# Designing a nanobody against a thioesterase

Our target is a thioesterase from Gammaproteobacteria.

Its sequence: MVVHQGVAHPNMCDIMGHMTTRYYVAMFDDASYHFLFKAFGWAGDHAQTEGVGWADVKHVIDYADEVGAGDLLEISAQLEKIGGKSLTVSYSMFNISRNNLAATLQSTSVYFDLTARKAIPITDAMRDQASTYLAPASP

The starting nanobody, numbered sequentially rather than by an antibody scheme: EVQLVESGGGLVQAGGSLRLSCAASGSSLRIIEMGWYRQAPGKQRVVVASITSSGETTYSNSVKGRFTISRDNAKNTVYLQMNSLKPEDTAVYYCWLIGEGFRLYWGQGTQVTVSS

This is the structural model for those sequences.
């Protein structure tokens, strides 16, 4: 599922012309908001009106290849696991210009009550809503 | 600058059908994906269907087999055919669009009410 498209602008790159790690992370973060909207209908207005959100607890990023200035990027997401209170999502950043994998992210986040400041259970309705995006045969 | 105009909502009896339409307009409009979400009072927002510019569709489990999303690329319009409607389908239905820069837009919504 495509959740982000972007460009590695020259101002995102270091002196060697390579996109710096802060922008890989920024693009993955943008992708995560689109994933949460498509999977759960969640957006920033829910934090204010419903008092619920998602808190990141773990990111594992593998940098597979360099990204150069002007390269076109696409991020896809796959829901790997829905736990009791947690969500595991894999993101793949593909470099369209170079036809290679640039990076991957495995993200773990928790469903969170913003008023009580506690992790809370993912409801059965939420599980059903997101099940369309769940990866097949994930052990 | 991007505008979405929904139509086709209304009151219908259970088992009935409705067809929602959403027309997108704006300068320099490049559409990556269009879709629908719904929200009932006191309930969470549910993304019910989407369709990409290449015609790939996705449905939530609650509407699979009953709802069909389609698009007219020439008119930048998306349709939601809703069949076998149930009282739990009662909600405000919002059209949404992912455009250039991967920006998300949504409209004002159209009410769908399903009575038993």
């Amino acid at each position: 599922m495509v959740v982000h498209q972007g460009v590695a602008h020259p101002n995102m790159c270091d002196i060697m012309g390579h996109m710096t790690t802060r922008y890989y992370v920024a693009m993955f973060d943008d992708a995560s908001y689109h994933f949460l909207f498509k999977a759960f209908g969640w957006a920033g207005d829910h934090a204010q009106t419903e008092g619920v959100g998602w808190a990141d607890v773990k990111h594992v990023i593998d940098y597979a290849d360099e990204v150069g200035a002007g390269d076109l990027l696409e991020i896809s997401a796959q829901l790997e696991k829905i736990g009791g209170k947690s969500l595991t999502v894999s993101y793949s950043m593909f470099n369209i210009s170079r036809n290679n994998l640039a990076a991957t992210l495995q993200s773990t986040s928790v469903y969170f009550d913003l008023t009580a400041r506690k992790a809370i259970p993912i409801t059965d309705a939420m599980r059903d809503q997101a099940s369309t995006y769940l990866a097949p045969a994930s052990p | 600058e991007v505008q979405l105009v929904e139509s086709g909502g209304g009151l219908v009896q259970a088992g009935g059908s409705l067809r929602l339409s959403c027309a997108a307009s704006g300068s320099s409009l490049r559409i990556i994906e269009m879709g629908w979400y719904r929200q009932a009072p006191g309930k969470q927002r549910v993304v019910v269907a989407s369709i990409t510019s290449s015609g790939e569709t996705t449905y939530s489990n609650s509407v699979k087999g009953r709802f069909t999303i389609s698009r007219d690329n020439a008119k930048n319009t998306v349709y939601l055919q809703m069949n076998s409607l149930k009282p739990e389908d009662t909600a405000v239905y919002y059209c949404w669009l992912i455009g250039e820069g991967f920006r998300l837009y949504w409209g004002q919504g159209t009410q769908v009410t399903v009575s038993s």

Every structure and binding effect here is inferred by computation, and none is measured.

## CDR2 and the target's Thr132

We begin with Y59S, at a nanobody tyrosine that only grazes the target's Thr132. The modelled interaction is essentially unchanged, so the starting design remains the current lead. Serine makes the same faint contact, which suggests that the ring contributes little.

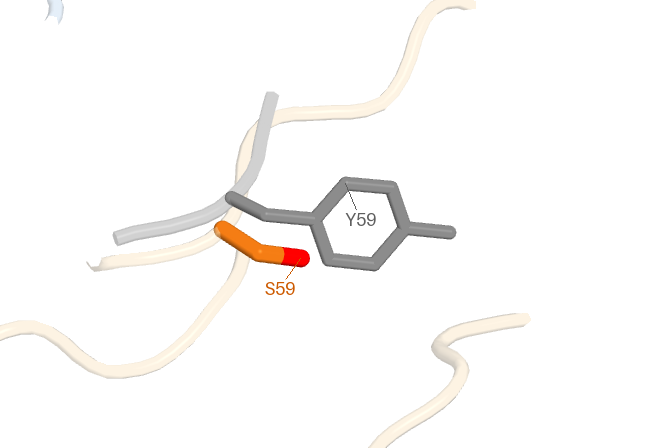
Y59S, with the old side chain in gray and the new one in orange; target residues, blue in the close-ups, are too distant to appear here. Here and below, any dashes link polar atoms that lie close in one sampled model; the text follows the consensus of the predictions, so the two can differ.

## CDR3, the target's Phe37 and its N-terminal strand

Now consider L104Y. The nanobody's Leu104 rests against Phe37, on a helix of the target. The change is computed to be unfavorable, and we keep leucine. The variant cannot be placed reliably on the target, so we can only suspect that tyrosine is too bulky.

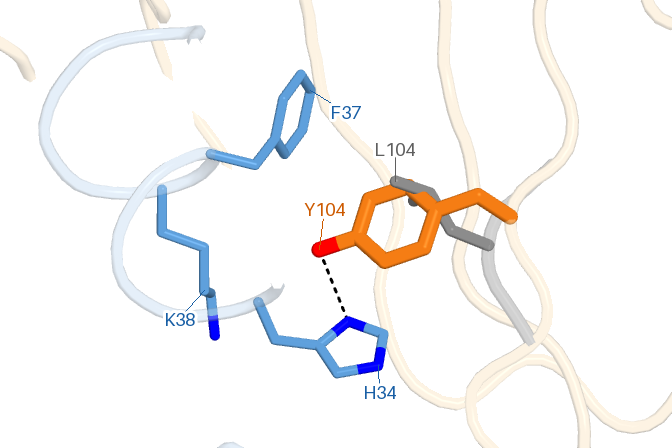
L104Y beside the target's His34, Phe37 and Lys38.

With L104E, we replace that same partner of Phe37 with an acid. The modelled interaction gets much weaker, and no dependable binding arrangement emerges. A carboxylate is costly to take out of water, which probably makes it a poor neighbor for a nonpolar ring.

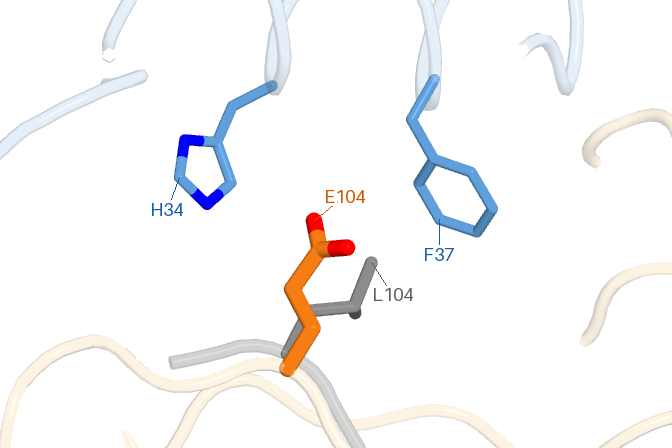
L104E, superimposed on the earlier design's pose, with the target's His34 and Phe37.

The next step is F102I. The nanobody's Phe102 lies along the target strand from Val2 to Gln5 and against His34, to which its backbone also hydrogen-bonds. This variant underperforms badly in silico and is set aside. Its position on the target is uncertain, but a short, branched side chain plausibly cannot cover what the flat ring does.

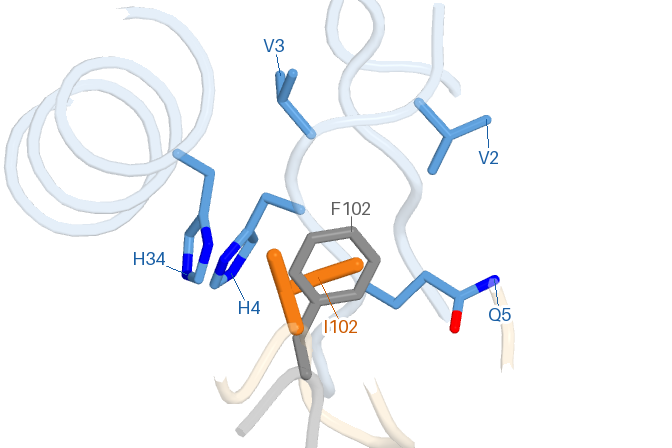
F102I with the target's Val2, Val3, His4, Gln5 and His34.

Back at the leucine touching the target's Phe37, L104V shortens the side chain while keeping it nonpolar. This is computed to be strongly unfavorable, so leucine stays. There is no trustworthy complex to inspect, though valine may simply fall short of the ring. Hydrophobicity alone seems insufficient.

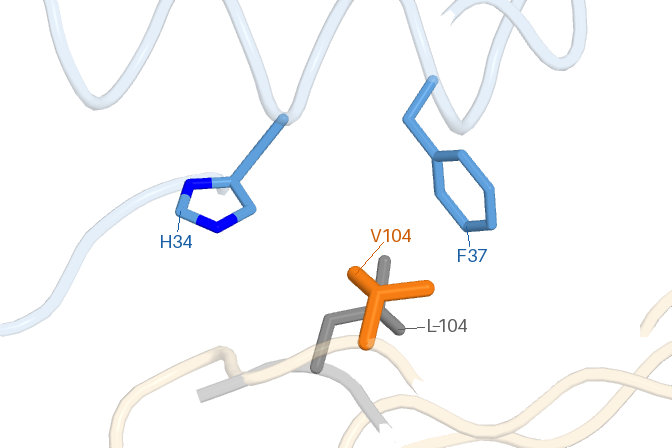
L104V near the target's His34 and Phe37.

F102Y adds a hydroxyl to the ring that meets the target's N-terminal strand and His34. The modelled interaction gets stronger, and this becomes the current lead. Tyr102 still lies against Val3, His4, Gln5 and His34, and it forms a hydrogen bond to the backbone of Val2. The likely benefit is a polar contact added without giving up the aromatic surface.

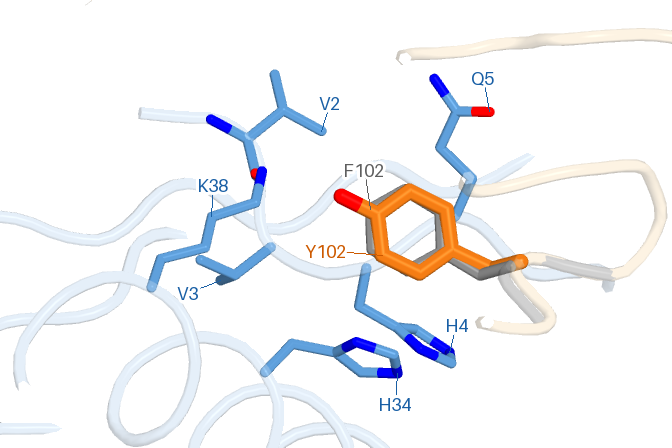
F102Y with the target's Val2 through Gln5, His34 and Lys38.

## The CDR2 surface

E56K reverses the charge of a nanobody residue that has no lasting contact with the target. It outperforms the current lead in silico, so we carry Lys56 forward with Tyr102. Lysine finds no lasting partner either, and the hydrogen bond from Tyr102 to the target's Val2 drops out. The contacts do not explain this gain, though longer-range electrostatics might.

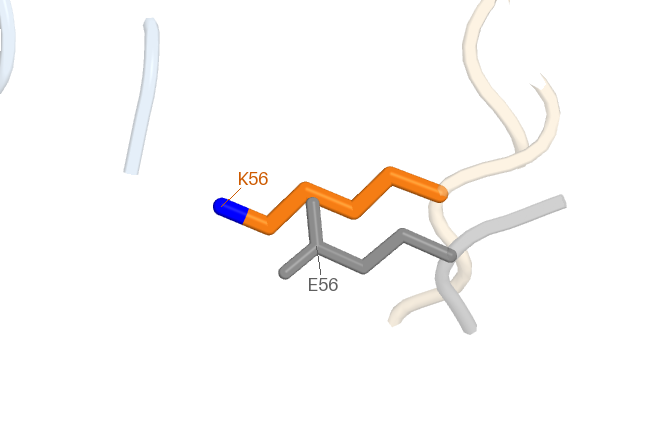
E56K, with no target residue near enough to draw.

## Along the target helix from His34 to Lys38

In CDR3, I98L rearranges the branching of a side chain that just brushes the target's His34 and Lys38. The modelled interaction becomes far weaker, and we keep isoleucine. No convincing placement is found for the variant. Such light contacts hardly account for the loss, so Ile98 may instead help shape the loop.

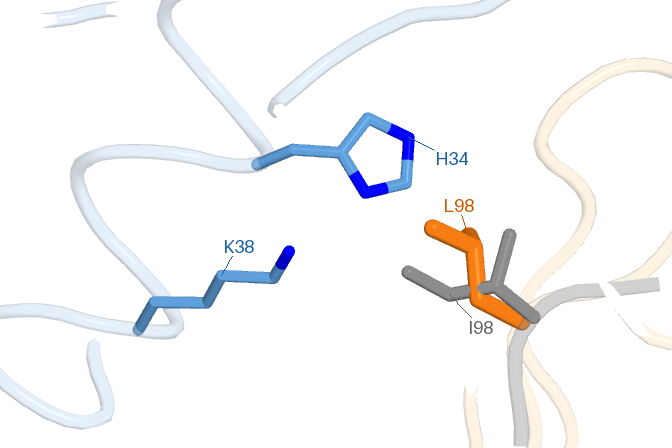
I98L, overlaid on the earlier design's pose, with the target's His34 and Lys38.

L104F puts a plain aromatic ring in place of the leucine against the target's Phe37. The variant underperforms by a wide margin in silico, with no well-defined binding mode, and is dropped. Since phenylalanine has no hydroxyl, the earlier trouble with tyrosine is unlikely to be polarity alone. This site appears to select for leucine's size and shape.

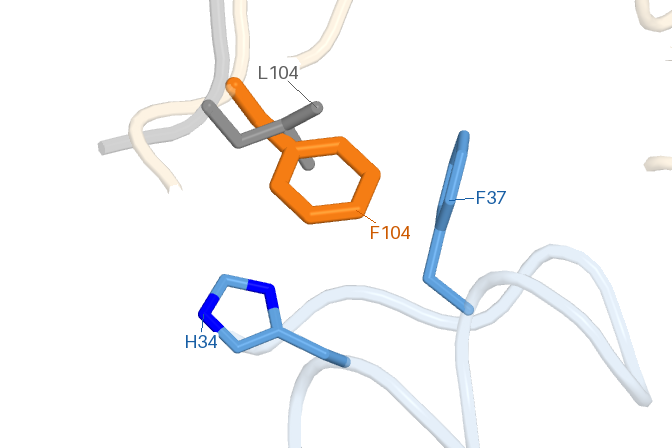
L104F next to the target's His34 and Phe37.

Y102I removes the nanobody ring that covers the target's Val3, His4, Gln5 and His34. The change is computed to be highly unfavorable, and tyrosine stays. As with the earlier isoleucine here, the complex is poorly defined, which again points to a need for a broad, flat side chain.

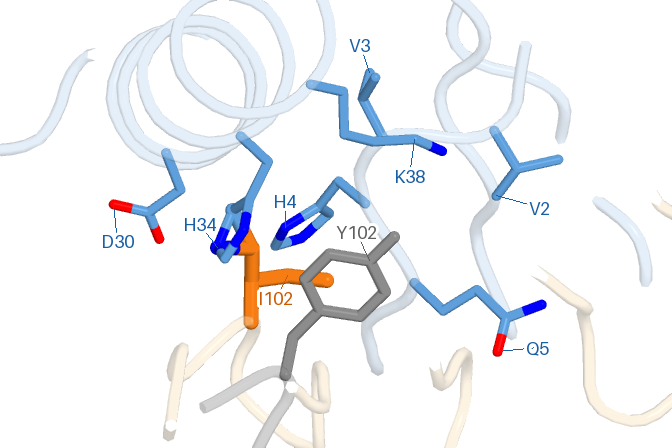
Y102I among the target's Val2 through Gln5, Asp30, His34 and Lys38.

Over in CDR1, E33R replaces a glutamate that forms a salt bridge with the target's Lys38. The modelled interaction weakens sharply, so we retain Glu33. We have no reliable view of the new contacts, but arginine would presumably turn an attraction into a repulsion between positive charges.

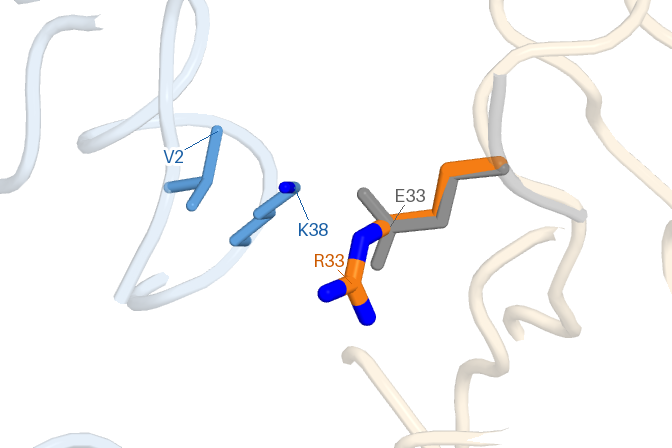
E33R, placed onto the earlier design's pose, with the target's Val2 and Lys38.

## Nanobody positions 59 and 102

Y59P takes us back to the tyrosine that skims the target's Thr132. Proline underperforms in silico and is not kept. The faint contact persists, and Tyr102 even regains its hydrogen bond to the target's Val2, so the contacts offer no explanation. Since serine is tolerated, the cost may come from proline's constraint on the backbone.

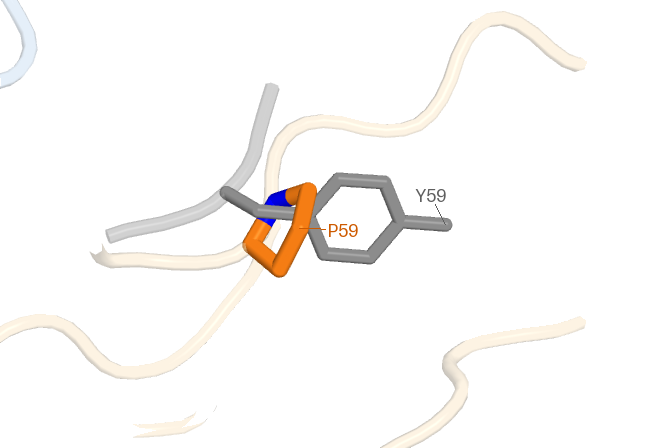
Y59P, with no target residue within drawing range.

Y102F takes the hydroxyl back off the ring lying against the target's Val3 through Gln5 and His34. The modelled interaction gets weaker, and the current lead stands. Phenylalanine keeps those contacts and the backbone hydrogen bond to His34, and it also touches Val2. The hydroxyl thus seems useful, although its bond to Val2 is absent from the current lead and may be only part of the reason.

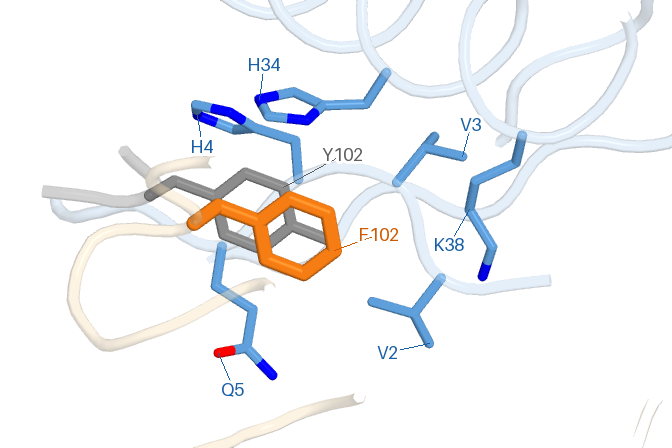
Y102F alongside the target's Val2 through Gln5, His34 and Lys38.

With Y59W, we enlarge the nanobody side chain at the edge of the target's Thr132. In silico it performs about level with the current lead, so Tyr59 stays. Tryptophan still only grazes Thr132, and the bond from Tyr102 to the target's Val2 reappears without evident benefit. Side-chain size seems to matter little here.

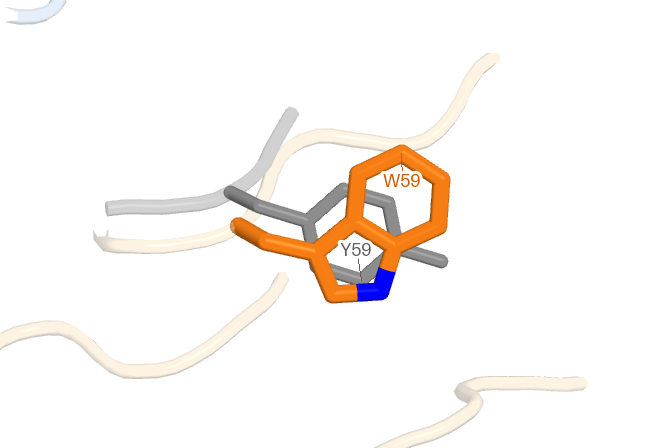
Y59W, with no target residue close enough to show.

Y102D puts a short acid where the ring meets the target's N-terminal strand and His34. This is computed to be very unfavorable, and we keep tyrosine. Asp102 touches and hydrogen-bonds to His4 and holds on to His34, while the nanobody's Ile32 and Ile98 settle against the target's Gln5 and His34, respectively. But aspartate covers less of the strand and sits near the target's Asp30, so lost surface and charge repulsion probably outweigh the additions.

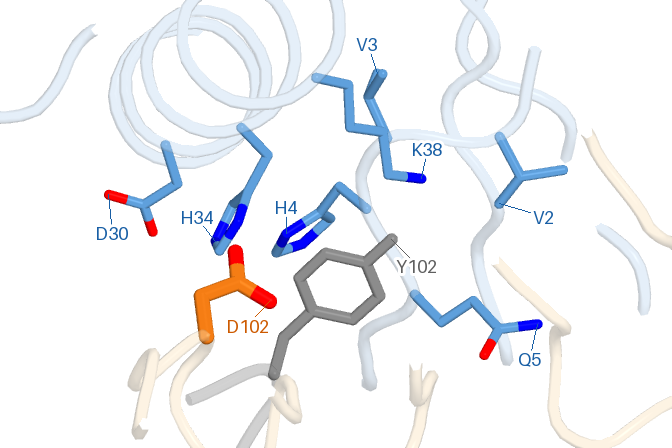
Y102D with the target's Val2 through Gln5, Asp30, His34 and Lys38.

## Position 50 in CDR2

S50W places a large aromatic side chain where the nanobody's serine has no persistent target contact. The modelled interaction gets much stronger, giving us a new current lead. Trp50 reaches the target's Met1, Lys38 and Tyr133, probably filling space that serine leaves empty.

Elsewhere, the nanobody's Arg45 gains a hydrogen bond to the backbone of the target's Gly41 and loses contact with His46. Tyr102 bonds to the target's Val2 backbone again, and the nanobody's Trp106 joins the residues around Phe37. Some of the gain may therefore reflect a better seating of the whole interface.

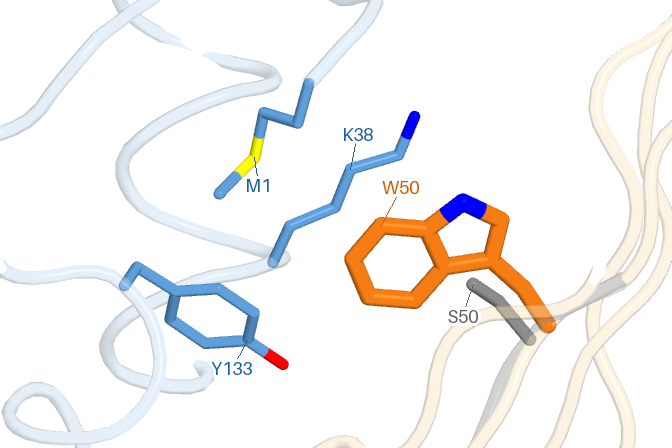
S50W with the target's Met1, Lys38 and Tyr133.

## The whole interface

The best design overall carries S50W, E56K and F102Y. It far outperforms the start in silico, and its interface is predicted with confidence.

Its sequence: EVQLVESGGGLVQAGGSLRLSCAASGSSLRIIEMGWYRQAPGKQRVVVAWITSSGKTTYSNSVKGRFTISRDNAKNTVYLQMNSLKPEDTAVYYCWLIGEGYRLYWGQGTQVTVSS

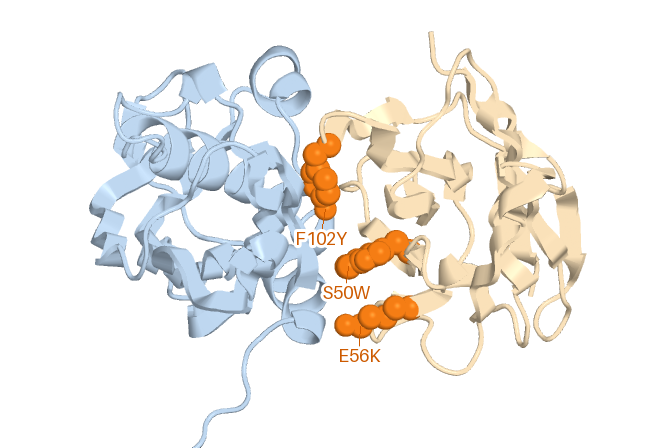
The final complex, with the target in pale blue, the nanobody in pale orange and the side chains that differ from the start as orange spheres.

So what does this target want from a binder? The predictions favor aromatic side chains at two nanobody positions: tryptophan at 50, spanning the target's Met1, Lys38 and Tyr133, and tyrosine ahead of phenylalanine at 102, along the N-terminal strand and His34. They also favor leucine at 104 against the target's Phe37, glutamate at 33 opposite its Lys38, and isoleucine at 98. Lysine is preferred to glutamate at 56, for unclear reasons.

In the model, the nanobody's Tyr37, Val47, Trp96 and Trp106 complete a hydrophobic cluster around the target's Phe37, and its Arg45 pairs with the target's Asp45, though no step tests these positions.

The predictions argue against isoleucine or an acid at 102, against a ring, valine or an acid at 104, and against arginine at 33 or leucine at 98. Position 59 accepts side chains as different as serine and tryptophan, but proline there is computed to be unfavorable.